The target is a peptidase S24/S26A/S26B/S26C domain-containing protein from bacteria.

Target sequence: MNKFERLKSELAQNGTGKMKAFGSSMLPILKSGSTLTFVRAEGYQIGDIVFCKVKGRYIDAHKVIKMDAHKGYLIANNHGHENGWTRIVYGKVVLGEYQHQVIYRSEVTGAK

Starting antibody Fv, numbered sequentially along each chain: VH: QVQLVQSGAEVKKPGASVKVSCKASGYTFTSYFIHWVRQAPGQGLEWMGYIYPIIGKTKYHQNFKDRVTMTRDTSISTAYMELSRLRSDDTAVYYCARDNPREGGVGGLDYWGQGTTVTVSS VL: DIVMSQSPSSLSASVGDRVTITCKSSQSLYFSFNKRNYLAWYQQKPGKSPKLLIYWASNRESGVPDRFSGSGSGTDFTLTISSLQPEDFATYYCQQDYSGWTFGQGTKLEIK

This is the structural model for those sequences.
Amino acid sequence: MNKFERLKSELAQNGTGKMKAFGSSMLPILKSGSTLTFVRAEGYQIGDIVFCKVKGRYIDAHKVIKMDAHKGYLIANNHGHENGWTRIVYGKVVLGEYQHQVIYRSEVTGAK
Amino acid sequence: QVQLVQSGAEVKKPGASVKVSCKASGYTFTSYFIHWVRQAPGQGLEWMGYIYPIIGKTKYHQNFKDRVTMTRDTSISTAYMELSRLRSDDTAVYYCARDNPREGGVGGLDYWGQGTTVTVSS
Amino acid sequence: DIVMSQSPSSLSASVGDRVTITCKSSQSLYFSFNKRNYLAWYQQKPGKSPKLLIYWASNRESGVPDRFSGSGSGTDFTLTISSLQPEDFATYYCQQDYSGWTFGQGTKLEIK
């Protein structure tokens, strides 16, 4: 089972999950090699960093930049590259840790 | 207005436990770490640990790891610290404090509760 | 633990004086990811809770008078009060939040 399928299963089963994420697409918000903790929520907001599926491809941690009642969420990296619209969001990042340091916490009001 | 209001003073005997509450208001409780810091009479500040309320994650200082439990109840925006197997040198004022995440990281303990005096006497 | 050492342990000063308190850490507090020094300063008056003055070594917390300033990097940090006021007589603590959280032993500032 690849890491995306594992995280999807953890979120479905437990409502929380962890995954190490790689890449520079979310700099400076998230650093490659960070451990990210996700929670499943009933809805998401602009600015949330989400684990989702866009056009059949997993996106491990990109931003919600727009919302539409019909199309769902518009997903993009932190450098302006849009992945596209999706209704398939599995969870949002609430904690990012790099070298045992906290580097990210969600600023948006979260689930209870 | 951000406010952290703690439970009242406690007097305990050695070997007992104490549970201090910290009720938050004026902000989104789940989004900020809550730390516990104590101060013995005439002494400095000693960090005990934190809880991240949205996920219940805790981190404890090694000196307290076997005796402290930090919990929260998100429905009433309240954090708790329980210290067990009390001894006389646990006599202190216990504070809760909020950690400001400043651009997604850590950035100081910006609001503090009023403190809870715990006296452990034999 | 990262050990935090403050100097001096106490001092006496007059209203209007310039006061300098130093803080040394046993390890660097500089985090290269965000280029910040994870050092804070607090003021505590007798019978009161601590009050945050400075975060990230040099950033003044909102509502803190501009006579308070922080400086330093790596392992060596300084809190300066440029013109001491009667309400500034208190105990001052440095604190690292780079790896865990540790406070210095405090510096008691007394009126001369």

All structures and binding effects described here are computed predictions, and none has been measured.

## Step 1: VH G105S

Once VH G105S is introduced, the antibody becomes a far tighter predicted binder. Gly105, in CDR-H3, hydrogen bonds through its backbone to target Arg105. Serine keeps that bond and adds one from its hydroxyl to the backbone of target Val102. Some packing by VH Tyr52, Asp99 and Val106 is lost, while VL Tyr98 settles against target Gln101. The added bond probably drives the gain by pinning the loop to a target strand. This variant becomes the running best.

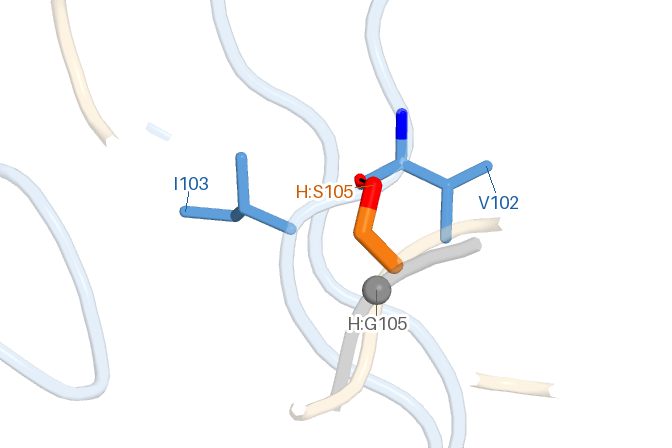
VH G105S, with the old residue in gray, the new side chain in orange and target Val102 and Ile103 in blue. In every panel, a dashed line is a polar contact in that particular model; the discussion ignores those that don't recur across predictions.

## Step 2: VH D99E

If VH D99E were made, binding would probably be compromised. Both acids form a salt bridge from CDR-H3 to target Arg105, but glutamate is a methylene longer. Fitting it in may shift the loop: despite some added packing elsewhere, VH Ser105 loses its bond to target Val102. The running best keeps aspartate.

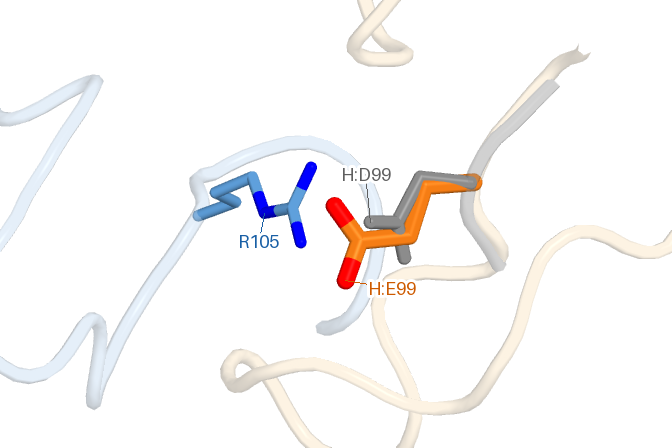
VH D99E beside target Arg105.

## Step 3: VH N100R

All told, the VH N100R variant is predicted to bind about as well as the running best. Asn100 of CDR-H3 only grazes target Arg105. With arginine, the backbones of VH residues 99 and 100 hydrogen bond to it, and VH Thr28 and Tyr52 gain packing. The contacts do not explain why these additions bring no benefit, and the mutation is set aside.

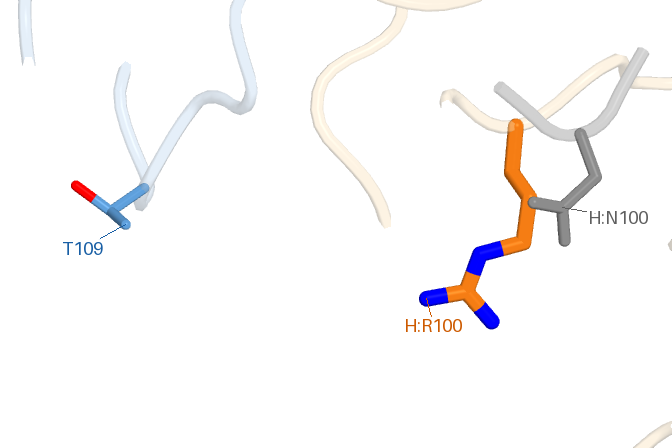
VH N100R with target Thr109.

## Step 4: VH Y52I

Once VH Y52I is introduced, the modelled interaction weakens sharply. Tyr52, in CDR-H2, lays its ring against target Leu95 and Arg105 and hydrogen bonds to the backbone of target Val94. The isoleucine variant cannot be placed reliably on the target, so its contacts are unknown. A short, branched side chain presumably replaces neither ring nor hydroxyl. Tyrosine stays.

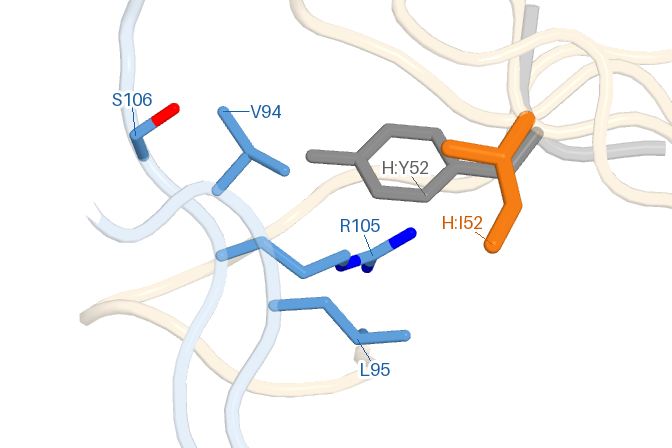
VH Y52I among target Val94, Leu95, Arg105 and Ser106.

## Step 5: VH E103W

The verdict on VH E103W is probably a worse binder. Glu103 of CDR-H3 brushes target Ile103, and tryptophan makes only glancing contact with target Ala111. Meanwhile, the bond from VH Ser105 to target Val102 disappears. The large ring seems to disturb the loop without finding a surface to cover, and it is not kept.

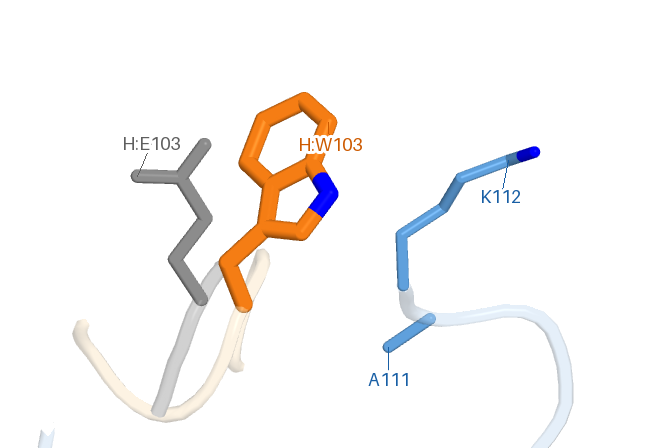
VH E103W near target Ala111 and Lys112.

## Step 6: VH Y52F

With VH Y52F in place, the antibody is expected to become a weaker binder. Phenylalanine rests against target Val94, Leu95 and Arg105, but has no hydroxyl to offer the Val94 backbone. The setback is smaller than with isoleucine, suggesting that the ring and the hydroxyl each contribute. The running best retains tyrosine.

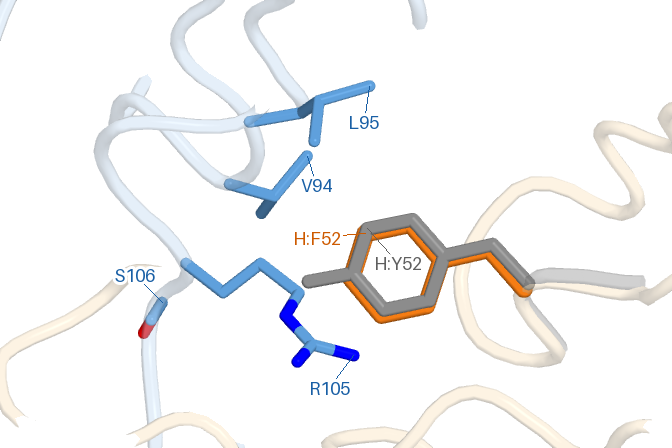
VH Y52F among target Val94, Leu95, Arg105 and Ser106.

## Step 7: VH F33E

If VH F33E were made, binding would probably be severely compromised. Phe33 of CDR-H1 lies against target Val102 and Arg105, whereas the glutamate variant yields no trustworthy bound arrangement. An acid might seem a natural partner for arginine, but this site appears to need a broad nonpolar face that can cover valine as well. Phenylalanine stays.

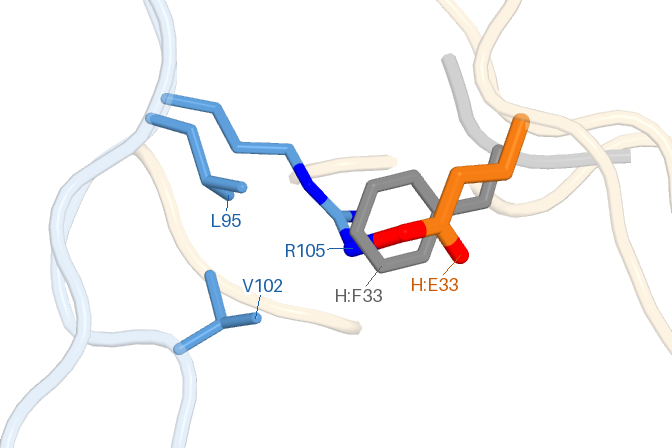
VH F33E with target Leu95, Val102 and Arg105.

## Step 8: VH R102K

Overall, the VH R102K variant is predicted to bind more strongly. Neither residue makes lasting contact with the target from this CDR-H3 position, so the effect is presumably indirect. VL Phe31 gains packing against target Tyr98, and target Gln101 gains packing from VL Tyr38 and a hydrogen bond from the VL Asp97 backbone. VH Ile55 and VL Tyr98 lose packing in exchange. Lysine joins VH Ser105 in the running best.

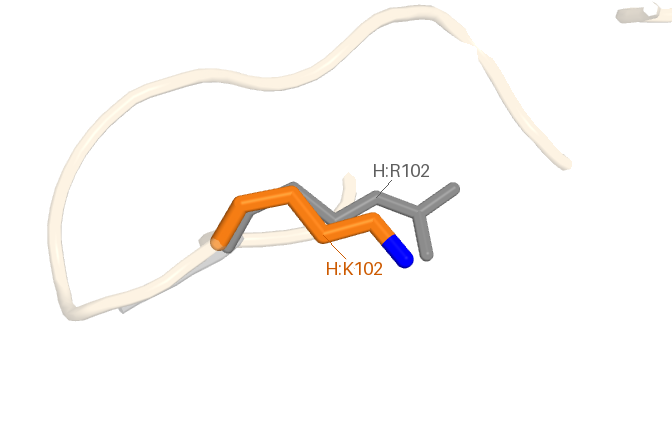
VH R102K, with no target residue near enough to draw.

## Step 9: VH G104D

Once VH G104D is introduced, the computed interaction weakens greatly. Gly104 of CDR-H3 pairs its backbone with those of target Tyr104 and Arg105. Aspartate presses against both but keeps only the Arg105 bond, and VH Pro101 loses its packing on that arginine. The new carboxylate also sits near target Glu107. Charge repulsion and crowding are both plausible causes, and glycine is retained.

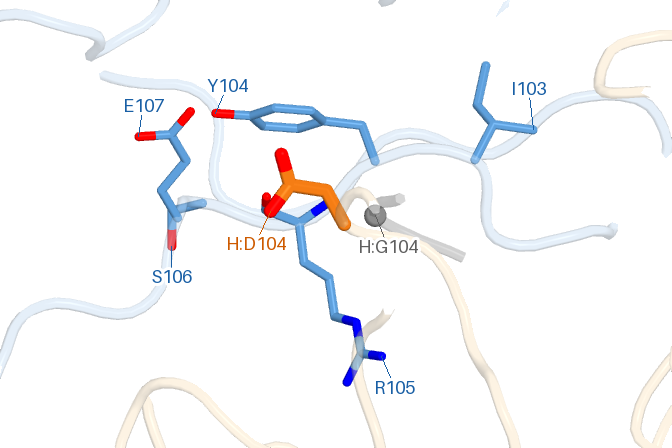
VH G104D alongside target Ile103 through Glu107.

## Step 10: VH S31A

VH S31A goes down as probably a neutral change. Ser31 of CDR-H1 rests against target Val108, while alanine only skims target Arg105 and Glu107. Giving up the serine contact at no evident cost suggests that it contributes little. The running best is unchanged.

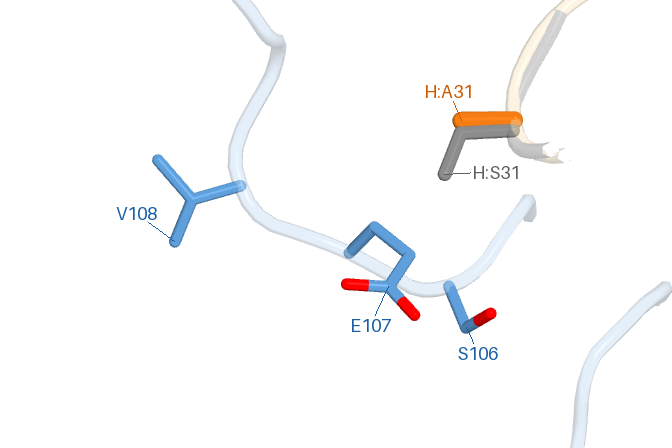
VH S31A near target Ser106, Glu107 and Val108.

## Step 11: VL D97L

Once VL D97L is introduced, the antibody becomes a tighter binder in the prediction. Asp97 of CDR-L3 hydrogen bonds through its backbone to target Gln101. Leucine loses this bond and hardly reaches the glutamine, although VH Ile55 regains its packing against target Thr37. The local contacts do not explain the gain; removing a charge near the interface is one possibility. The mutation is carried into the running best.

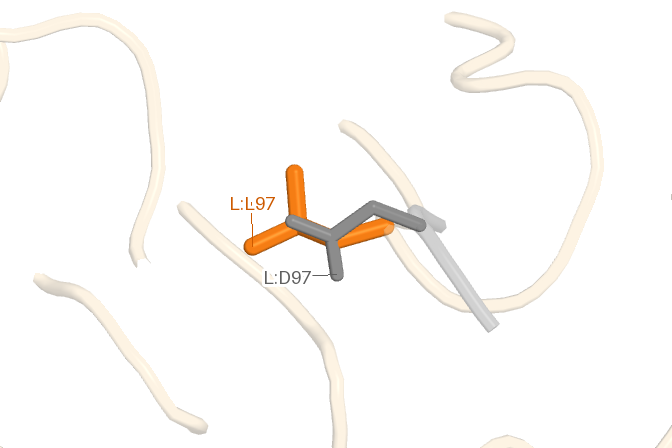
VL D97L, with no target residue close enough to show.

## Step 12: VH S31R

If VH S31R were made, binding would probably be much the same. In the running best, VH Ser31 now only grazes target Arg105, Ser106 and Val108. Arginine lies against target Glu107 and Val108, but forms no salt bridge. Since both alanine and arginine are neutral changes, this position appears tolerant. Serine stays.

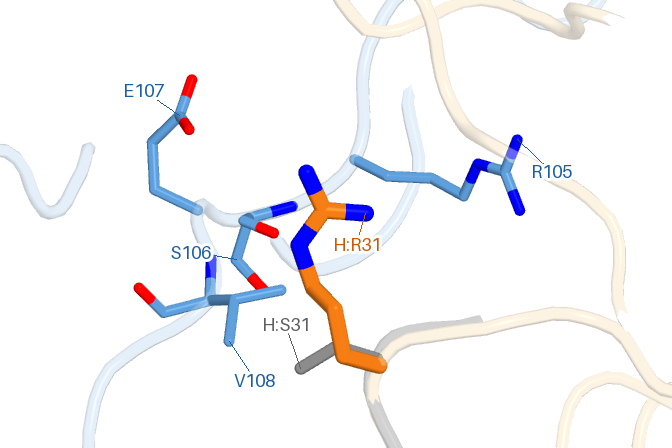
VH S31R beside target Arg105 through Val108.

## Step 13: VL Y98S

All told, the VL Y98S variant is expected to bind far more weakly. This CDR-L3 tyrosine bonds to target Gln101 through its backbone, and serine bonds to it through its side chain instead. VH Val106 gains contact with target Val102, but VL Phe31 loses target Ile103. The tyrosine ring may therefore help position the neighboring CDR-L1, and it is retained.

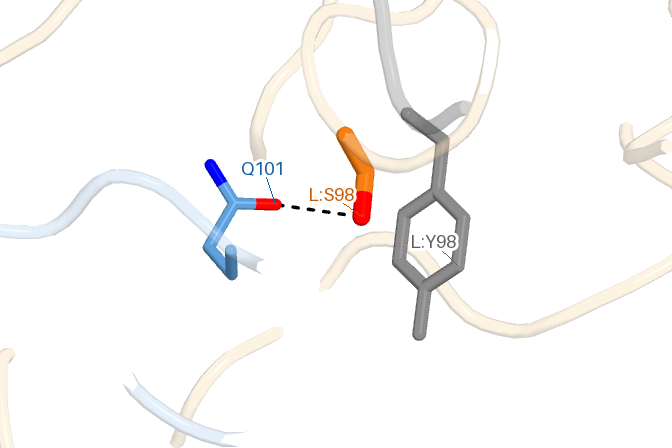
VL Y98S with target Gln101.

## Step 14: VL F31A

Once VL F31A is introduced, the predicted interaction weakens drastically. Phe31 of CDR-L1 spans target Tyr98, Gln101 and Ile103, whereas alanine scarcely reaches Gln101. The disturbance spreads: VH Gly104 loses its bond to target Tyr104, VH Ser105 loses its bond to target Val102, and VH Lys57 ends up near the like-charged target Lys18. The ring seems to help seat the whole Fv, and it stays.

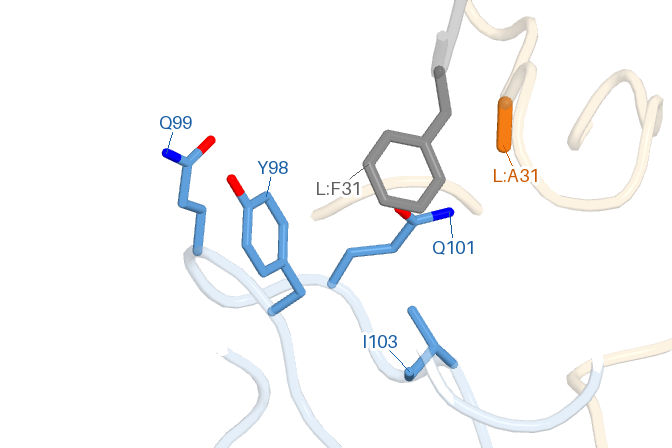
VL F31A among target Tyr98, Gln99, Gln101 and Ile103.

## Step 15: VL F31L

VL F31L reads as probably a much worse binder. Leucine makes only light contact with target Gln101 and Ile103 and misses target Tyr98. The same CDR-H3 hydrogen bonds are lost as with alanine. Hydrophobicity alone thus appears insufficient, and the reach and flat shape of phenylalanine likely matter. The running best is unchanged.

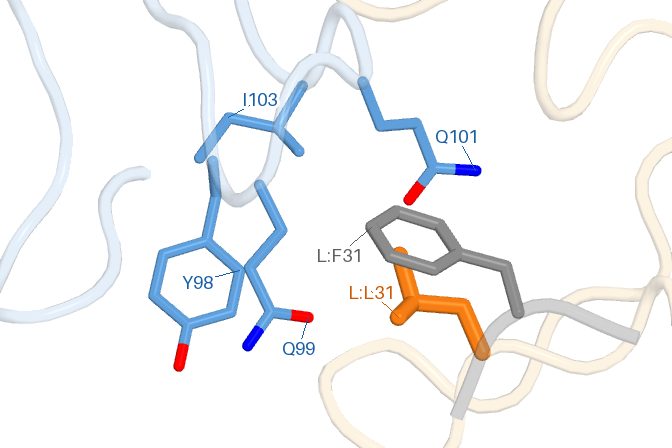
VL F31L among target Tyr98, Gln99, Gln101 and Ile103.

## Step 16: VL F33I

With VL F33I introduced, the antibody becomes a far weaker binder in the model. Phe33 of CDR-L1 covers target Lys31 and Ile103. Isoleucine still meets the lysine but trades target Ile103 for target Tyr98. These contacts are apparently not interchangeable, perhaps because a ring buries the nonpolar Ile103 better. Phenylalanine is kept.

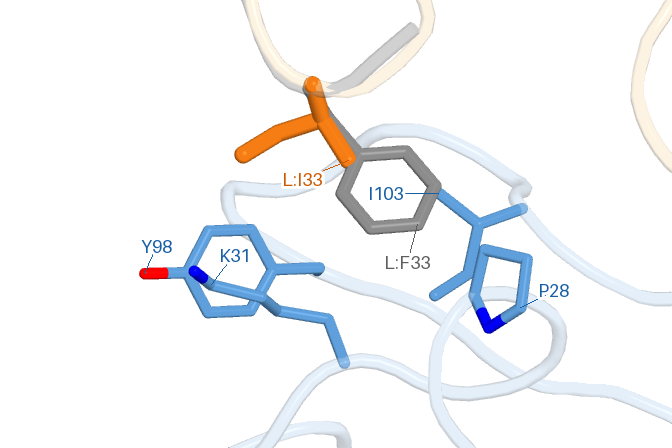
VL F33I with target Pro28, Lys31, Tyr98 and Ile103.

## Step 17: VL Y38H

If VL Y38H were made, binding would probably suffer. Tyr38 of CDR-L1 leans on target Gln101, while the smaller, more polar histidine holds no consistent target contact. VL Tyr98 picks up packing against the glutamine, but seemingly too little to compensate. The mutation is dropped.

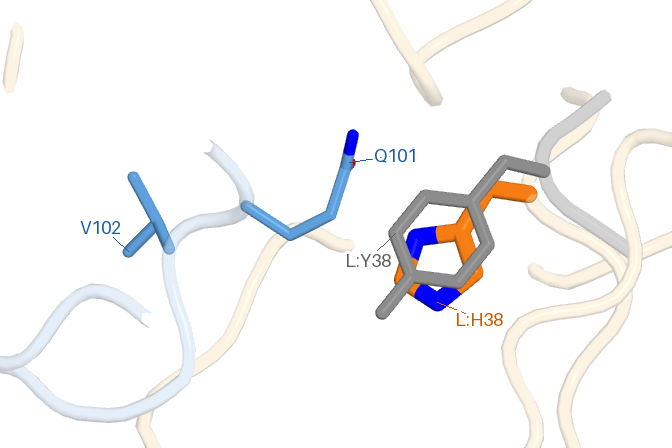
VL Y38H near target Gln101 and Val102.

## The resulting design

The best design overall carries VH G105S/R102K and VL D97L. It is predicted to bind far better than the starting Fv, and its interface is modelled with confidence.

Final sequence: VH: QVQLVQSGAEVKKPGASVKVSCKASGYTFTSYFIHWVRQAPGQGLEWMGYIYPIIGKTKYHQNFKDRVTMTRDTSISTAYMELSRLRSDDTAVYYCARDNPKEGSVGGLDYWGQGTTVTVSS VL: DIVMSQSPSSLSASVGDRVTITCKSSQSLYFSFNKRNYLAWYQQKPGKSPKLLIYWASNRESGVPDRFSGSGSGTDFTLTISSLQPEDFATYYCQQLYSGWTFGQGTKLEIK

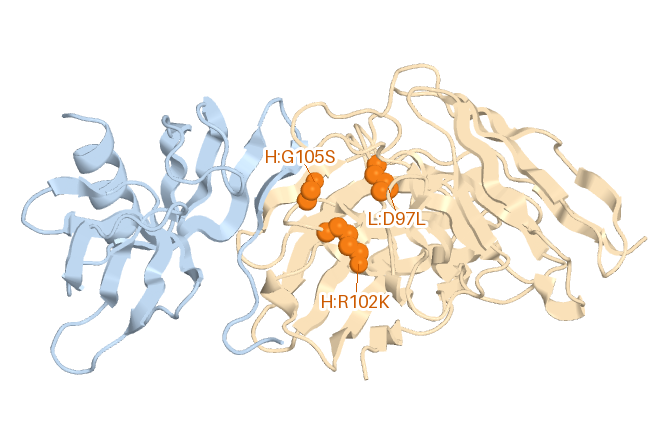
The whole final complex, with the target in pale blue, the binder in pale orange and the side chains that differ from the start as orange spheres.

The predictions favor a binder that lays CDR-H3 along target Val102 to Arg105. That calls for glycine at VH 104 to pair backbones, serine at VH 105 to reach the Val102 backbone, and aspartate in preference to glutamate at VH 99 for the salt bridge to target Arg105.

They also favor aromatic residues around this loop. VH Phe33 and Tyr52 cover target Arg105 and its nonpolar neighbors, with the tyrosine hydroxyl bonded to target Val94. VL Phe31 and Phe33 cover target Ile103, while VL Tyr38 and Tyr98 meet target Gln101. Lysine at VH 102 and leucine at VL 97 seem to help indirectly, and VH 31 accepts small or large side chains.

The changes to avoid, according to the predictions, are replacing these rings with smaller or nonaromatic side chains, placing an acid at VH 104 near target Glu107, and adding bulk at VH 99 or 103 that costs VH Ser105 its hydrogen bond to the target backbone.